# Side-chain substitutions in a minibinder against ribonuclease VapC

The target was ribonuclease VapC from an Omnitrophica bacterium: MSAIVIDASVAVKWFLPEIHAEAAGRVLKSRRKLLAPDLIWAEIGNTLWKKNLRREITLKESHEILQDFLRFPLHICSSKALLNTAWSLAIQHNISVYDSLYLALAIGSDCCLITADRKFYESLRGKAIGKKVVWVEDAK

The starting design was a 75-residue minibinder: QKERNFRSFRMSPNFRDILLEVIREMGDKETKLAFLNFYISVFGGNEDLEITEEDLASFPNVDEIIEFVESRPEQ

Backbone model:
Amino acid sequence: MSAIVIDASVAVKWFLPEIHAEAAGRVLKSRRKLLAPDLIWAEIGNTLWKKNLRREITLKESHEILQDFLRFPLHICSSKALLNTAWSLAIQHNISVYDSLYLALAIGSDCCLITADRKFYESLRGKAIGKKVVWVEDAK
Amino acid sequence: QKERNFRSFRMSPNFRDILLEVIREMGDKETKLAFLNFYISVFGGNEDLEITEEDLASFPNVDEIIEFVESRPEQ
């Protein structure tokens, strides 16, 4: 079974009817091993918190969705274990350490990172490392 | 005062159907079991029920397991 790295921008769309939710669903249907750094939990929590502030979901809904996320069977990799590689990527490519953790995992696992974060995706266009990053709508 | 319209937002039918398709088609037993137990914990109404590898082998397919779990009395 092949692997992919996913980020919070993809994972939240499984639970929330947002733009690109169908594409995120196809990523899940690919039945590939789903990897993420442990940072993903904080990013999911923050996304749900912001959606509640914006009244897109209720407090009860945000708490329930958060509990469902925490039970979702992701293969979580330690951000500490990824940090040396992530820091080097951040320096080399002028990207955040946070984004670089996802890239470091993809490189270390010899697979792609699937994202629905347009700014992140576009920032890597034209760079060799960008070949590791696939836009969610283009994922097979 | 705005009325909240997110009650149907949770547990969308599309997500449930996607999970069932993934569980049915998953070749890796460990991964299939992990998704099956996730499905049961979220949609099956009994968070304490855990399906084992022996259980998975005892039924002809996942749909039979789901029917078994869903046919159990609440008490």

The site combined the target's nonpolar Trp14, Phe15, Leu28, Ile65, Phe72 and Pro73 with its charged Lys29, Arg31, Glu64, Asp68 and Arg71. The binder faced it with two helices and neighbouring loops. All structures and binding effects described here were computed rather than measured.

Each variant altered the binder's parent sequence, the best design up to that point.

## Glutamate in place of Thr31

The predicted affinity conferred by glutamate in place of Thr31 exceeded that of the parent sequence. In the second helix, threonine had only grazed target Met1. Glutamate lay against Met1 and reached target His75, hydrogen-bonding to it. Its greater length and carboxylate probably explained the gain, and it was carried forward.

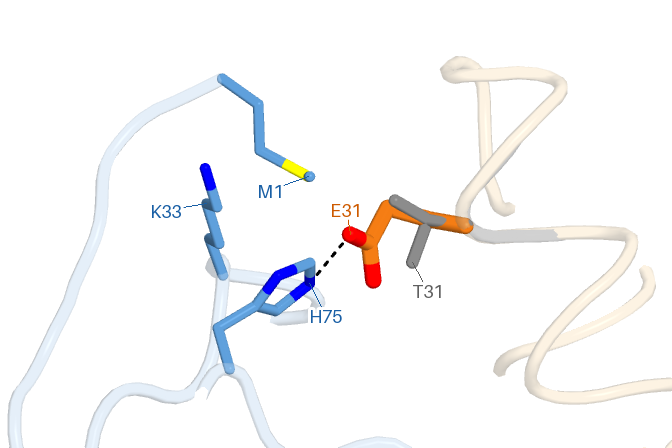
Binder Thr31 (old side chain, gray) and Glu31 (new, orange) with target Met1, Lys33 and His75 (blue). Dashes in these pictures mark polar contacts in a single prediction; the description keeps to bonds found in a majority of the models.

## Isoleucine in place of Met11, methionine in place of Val22

Together, isoleucine in place of Met11 and methionine in place of Val22 appeared to hurt modelled binding severely. Loop residue 11 still touched target Phe15. In the first helix, residue 22 kept target Leu28 but lost target Arg31, as did binder Met26. Neither substitution could be blamed alone, and both were dropped.

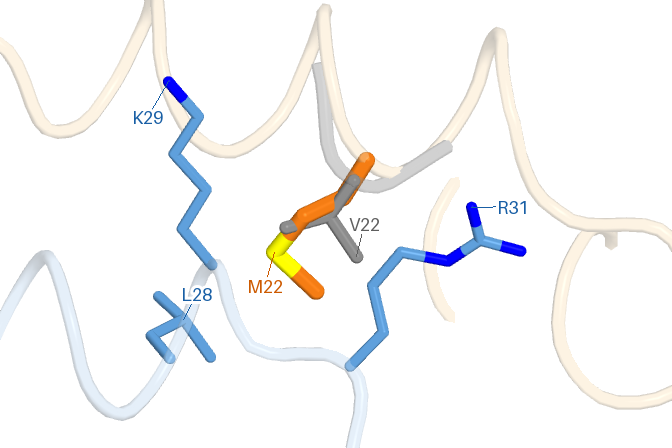
Methionine in place of binder Val22, with target Leu28, Lys29 and Arg31.

## Asparagine in place of Glu47

With asparagine in place of Glu47, the binder's predicted grip stayed about as it was. The loop glutamate had formed a salt bridge with target Arg71, whereas asparagine found no lasting partner. The bridge apparently contributed little, and the parent sequence stood.

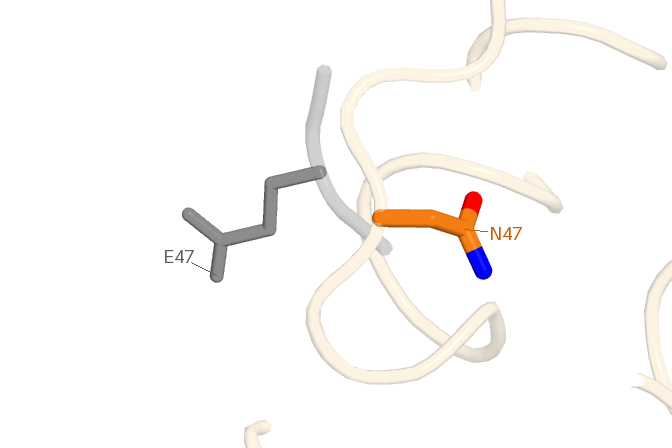
Asparagine in place of binder Glu47, the old binder overlaid on the new pose, with no target residue close enough to draw.

## Serine in place of Val22

When serine was present in place of Val22, the computed hold loosened greatly. Valine had rested against target Leu28 and Arg31. Serine instead hydrogen-bonded to the Leu28 backbone, and binder Met26 lost Arg31. A polar bond seemed poor compensation for close nonpolar packing, so valine stayed.

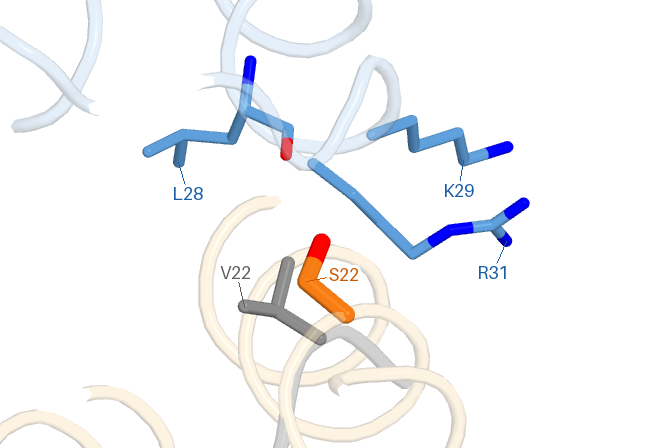
Serine in place of binder Val22, with target Leu28, Lys29 and Arg31.

## Tyrosine in place of Phe15

Tyrosine in place of Phe15 gave a predicted affinity that trailed the parent's. This first-helix phenylalanine had nestled among target Trp14, Phe15 and Leu28. Tyrosine held no stable contact, and binder Ser12 lost its hydrogen bonds to the backbone of target Lys13 and Trp14. The nonpolar pocket probably could not accommodate the hydroxyl, and the variant was discarded.

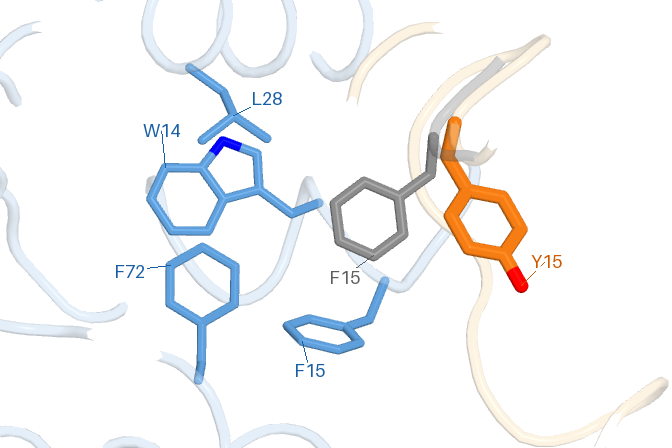
Tyrosine in place of binder Phe15, with target Trp14, Phe15, Leu28 and Phe72.

## Tyrosine in place of Arg10

In the model, tyrosine in place of Arg10 seemed neutral for binding. The loop arginine had hydrogen-bonded to the backbone of target Glu56. Tyrosine instead met target Ile65 and hydrogen-bonded to target Asp68. The exchange was apparently an even one, and arginine was retained.

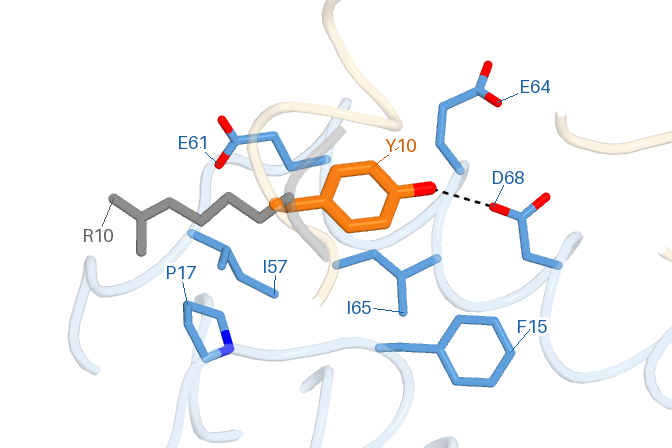
Tyrosine in place of binder Arg10, with target residues including Glu61, Glu64, Ile65 and Asp68.

## Isoleucine in place of Phe9, asparagine in place of Phe38

The binder was given isoleucine in place of Phe9 and asparagine in place of Phe38, and its predicted grip weakened drastically. Loop residue Phe9 had touched target Glu64, while second-helix Phe38 had covered target Phe15, Asp68, Arg71, Phe72 and Pro73. The variant could not be placed reliably on the target and was rejected. Losing the broad Phe38 contact was a plausible cause, though it was not tested alone.

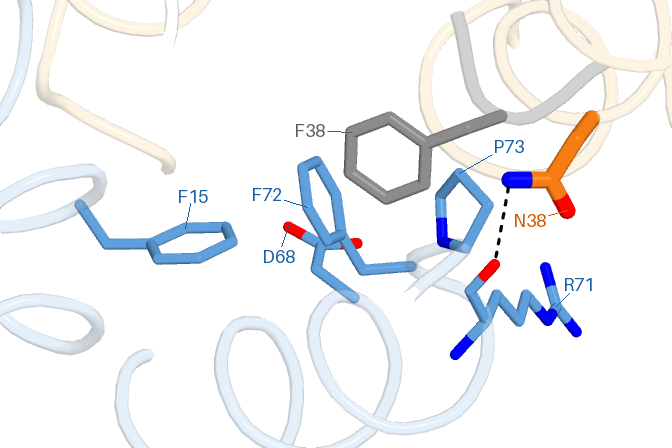
Asparagine in place of binder Phe38, with target Phe15, Asp68, Arg71, Phe72 and Pro73.

## Methionine in place of Pro13, tyrosine in place of Glu21

With methionine in place of Pro13 and tyrosine in place of Glu21, the modelled hold slackened greatly. The loop proline had lain against target Pro17, and the first-helix glutamate had formed a salt bridge with target Lys29. No dependable binding arrangement emerged. Lost loop rigidity, lost charge pairing or both could have been responsible, and neither substitution was kept.

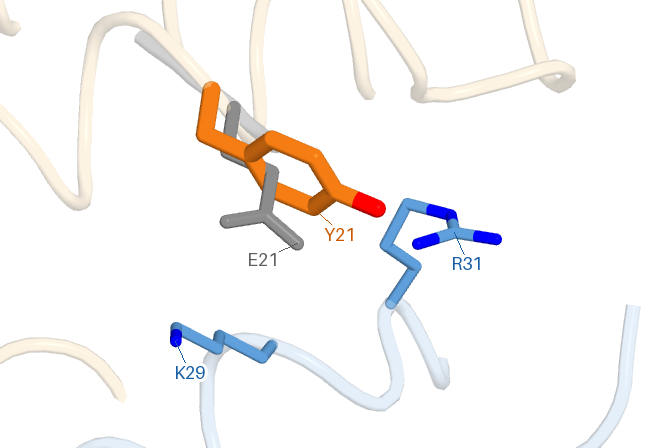
Tyrosine in place of binder Glu21, the variant overlaid on the earlier pose, with target Lys29 and Arg31.

## Lysine in place of Glu21

The affinity predicted for lysine in place of Glu21 fell below that of the parent sequence. The salt bridge to target Lys29 disappeared, and the new lysine made no steady contact. Binder Glu25 gained a bridge to target Arg31, but binder Ser12 lost hydrogen bonds to the target backbone. An acidic partner for Lys29 seemed preferable, and glutamate remained.

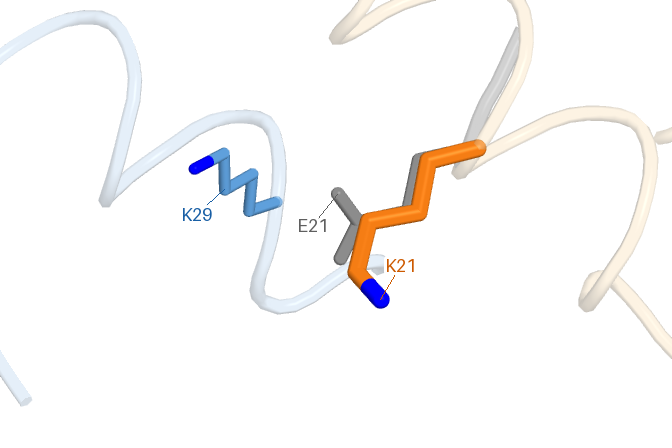
Lysine in place of binder Glu21, with target Lys29.

## Tyrosine in place of Phe9

Tyrosine in place of Phe9 appeared to help computed binding. Phenylalanine had touched target Glu64, whereas tyrosine lay against target Phe15, Glu61, Glu64 and Ile65 and hydrogen-bonded to Asp68. Binder Arg7 and Ser8 also gained contacts. The hydroxyl probably anchored the ring on this acidic stretch, settling the surrounding loop. Tyr9 joined the parent sequence.

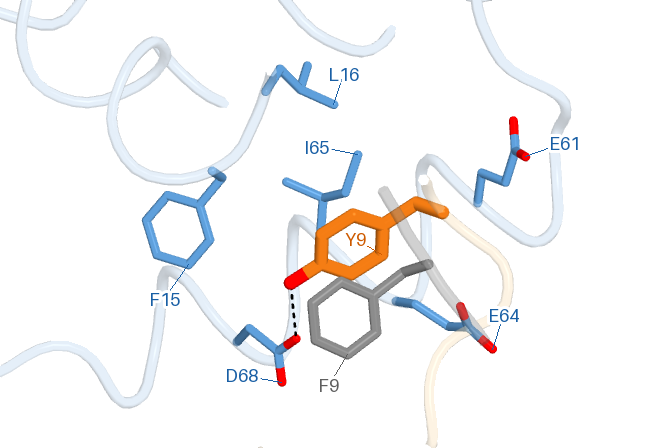
Tyrosine in place of binder Phe9, with target Phe15, Leu16, Glu61, Glu64, Ile65 and Asp68.

## Tryptophan in place of Phe68

Tryptophan in place of Phe68 left the predicted grip essentially unchanged. Neither ring, in the binder's fourth helix, engaged the target, which probably explained the indifference. The substitution was not adopted.

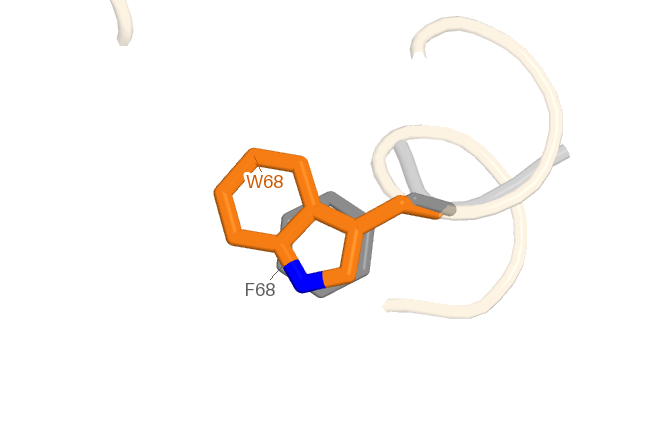
Tryptophan in place of binder Phe68, with no target residue close enough to draw.

## Tryptophan in place of Val22

Once tryptophan stood in place of Val22, the expected hold loosened sharply. It preserved valine's contacts with target Leu28 and Arg31 and added Leu34. However, binder Ser12 lost its backbone hydrogen bond with target Phe15, and binder Phe15 and Glu21 lost packing. The bulky ring probably shifted the helix. Read alongside the serine and methionine variants, this suggested a space sized for valine, which stayed.

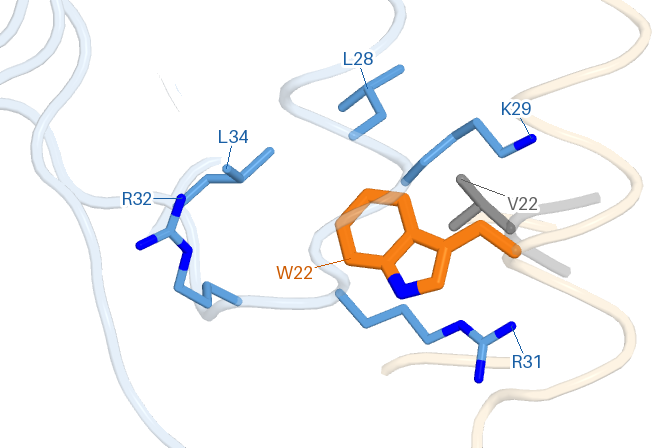
Tryptophan in place of binder Val22, with target Leu28, Lys29, Arg31, Arg32 and Leu34.

## Histidine in place of Tyr9

The computed affinity with histidine in place of Tyr9 trailed the parent's. Histidine maintained neither tyrosine's packing nor its bond to target Asp68, and binder Ser8 and Ser12 lost hydrogen bonds to the target. The shorter, more polar ring probably could not both cover target Ile65 and reach Asp68. Tyrosine was kept.

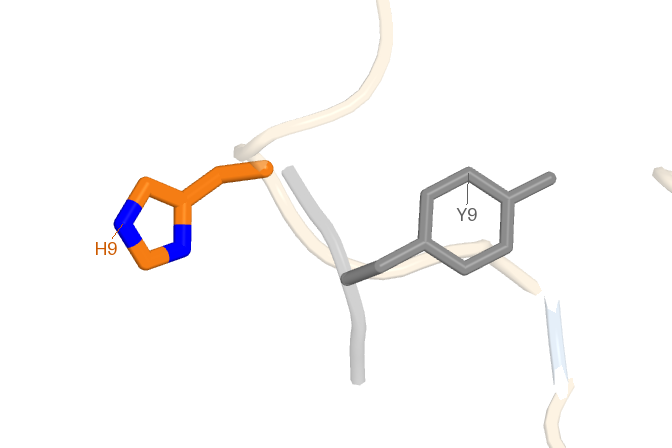
Histidine in place of binder Tyr9, the old binder overlaid on the new pose, with no target residue close enough to draw.

## Alanine in place of Ser12, glutamine in place of Arg72

Alanine in place of Ser12, with glutamine in place of Arg72, seemed to improve predicted binding. Alanine gave up serine's hydrogen bonds to the backbone of target Lys13 and Leu16, kept the backbone bond with target Phe15, and packed against Leu16. Loop residue 72 had no settled target contact in either form. A methyl group may have suited Leu16, but the pairing left the credit uncertain. Both were carried forward.

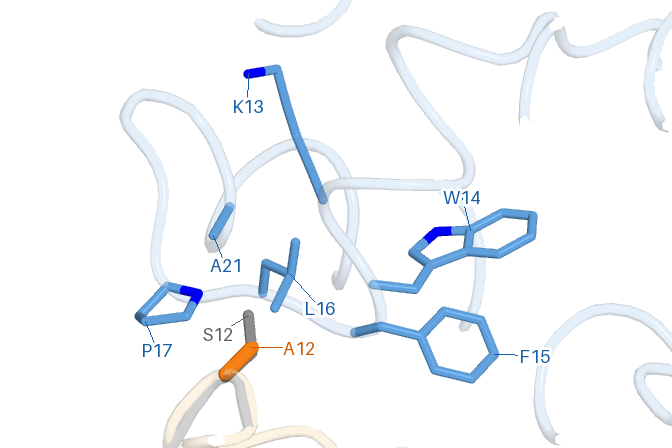
Alanine in place of binder Ser12, with target Lys13, Trp14, Phe15, Leu16, Pro17 and Ala21.

## Proline in place of Glu47

The binder received proline in place of Glu47, and its modelled grip remained much the same. As with asparagine, the salt bridge to target Arg71 vanished without replacement, again suggesting that it was dispensable. The parent sequence was unchanged.

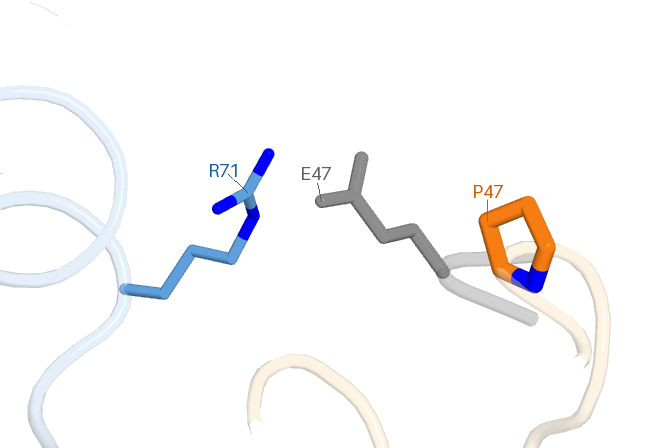
Proline in place of binder Glu47, with target Arg71.

## Aspartate in place of Arg7

With aspartate in place of Arg7, the predicted hold loosened. The loop arginine had lain along target Glu64 and formed a salt bridge with target Asp68, despite the like charge of nearby target Arg71. Aspartate made no persistent contact, probably being repelled by the acidic pair. Binder Arg4 took up a bridge to Asp68, apparently without compensating fully. Arg7 was retained.

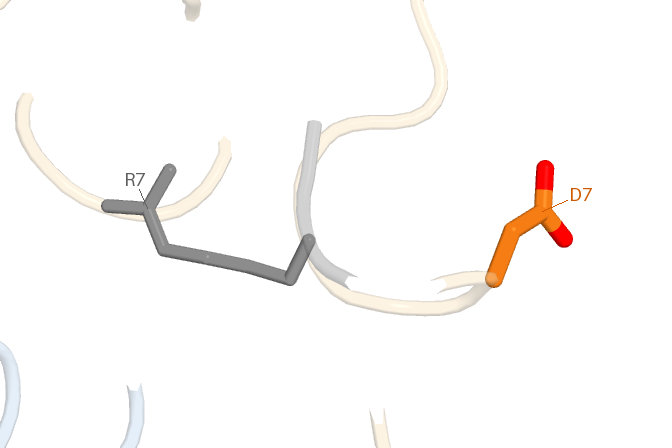
Aspartate in place of binder Arg7, the old binder overlaid on the new pose, with no target residue close enough to draw.

## The final design and the target's preferences

The best design overall carried Tyr9, Ala12, Glu31 and Gln72. It was predicted to bind far better than the starting design, through a confidently modelled interface.

Its sequence was: QKERNFRSYRMAPNFRDILLEVIREMGDKEEKLAFLNFYISVFGGNEDLEITEEDLASFPNVDEIIEFVESQPEQ

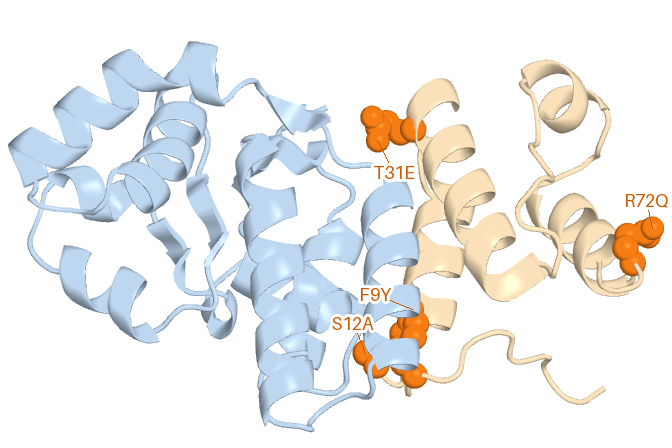
The final complex, with the target pale blue, the binder pale orange and side chains differing from the start as orange spheres.

The predictions favored a nonpolar centre: phenylalanine at binder position 15, beside target Trp14 and Phe15, and compact valine at 22, against target Leu28. Binder Ile18, Phe35 and Phe38 completed this surface, although none was varied alone.

Around it, they favored complementary polar groups on the binder: arginine at 7 and tyrosine at 9 for target Glu64 and Asp68, glutamate at 21 for target Lys29, and glutamate at 31 for target His75. Alanine at 12 was favored more tentatively, while binder positions 10, 47 and 68 tolerated the changes tried.

They argued against charge reversal at binder positions 7 and 21, histidine at 9, an added hydroxyl at 15, and a small polar or bulky side chain at 22.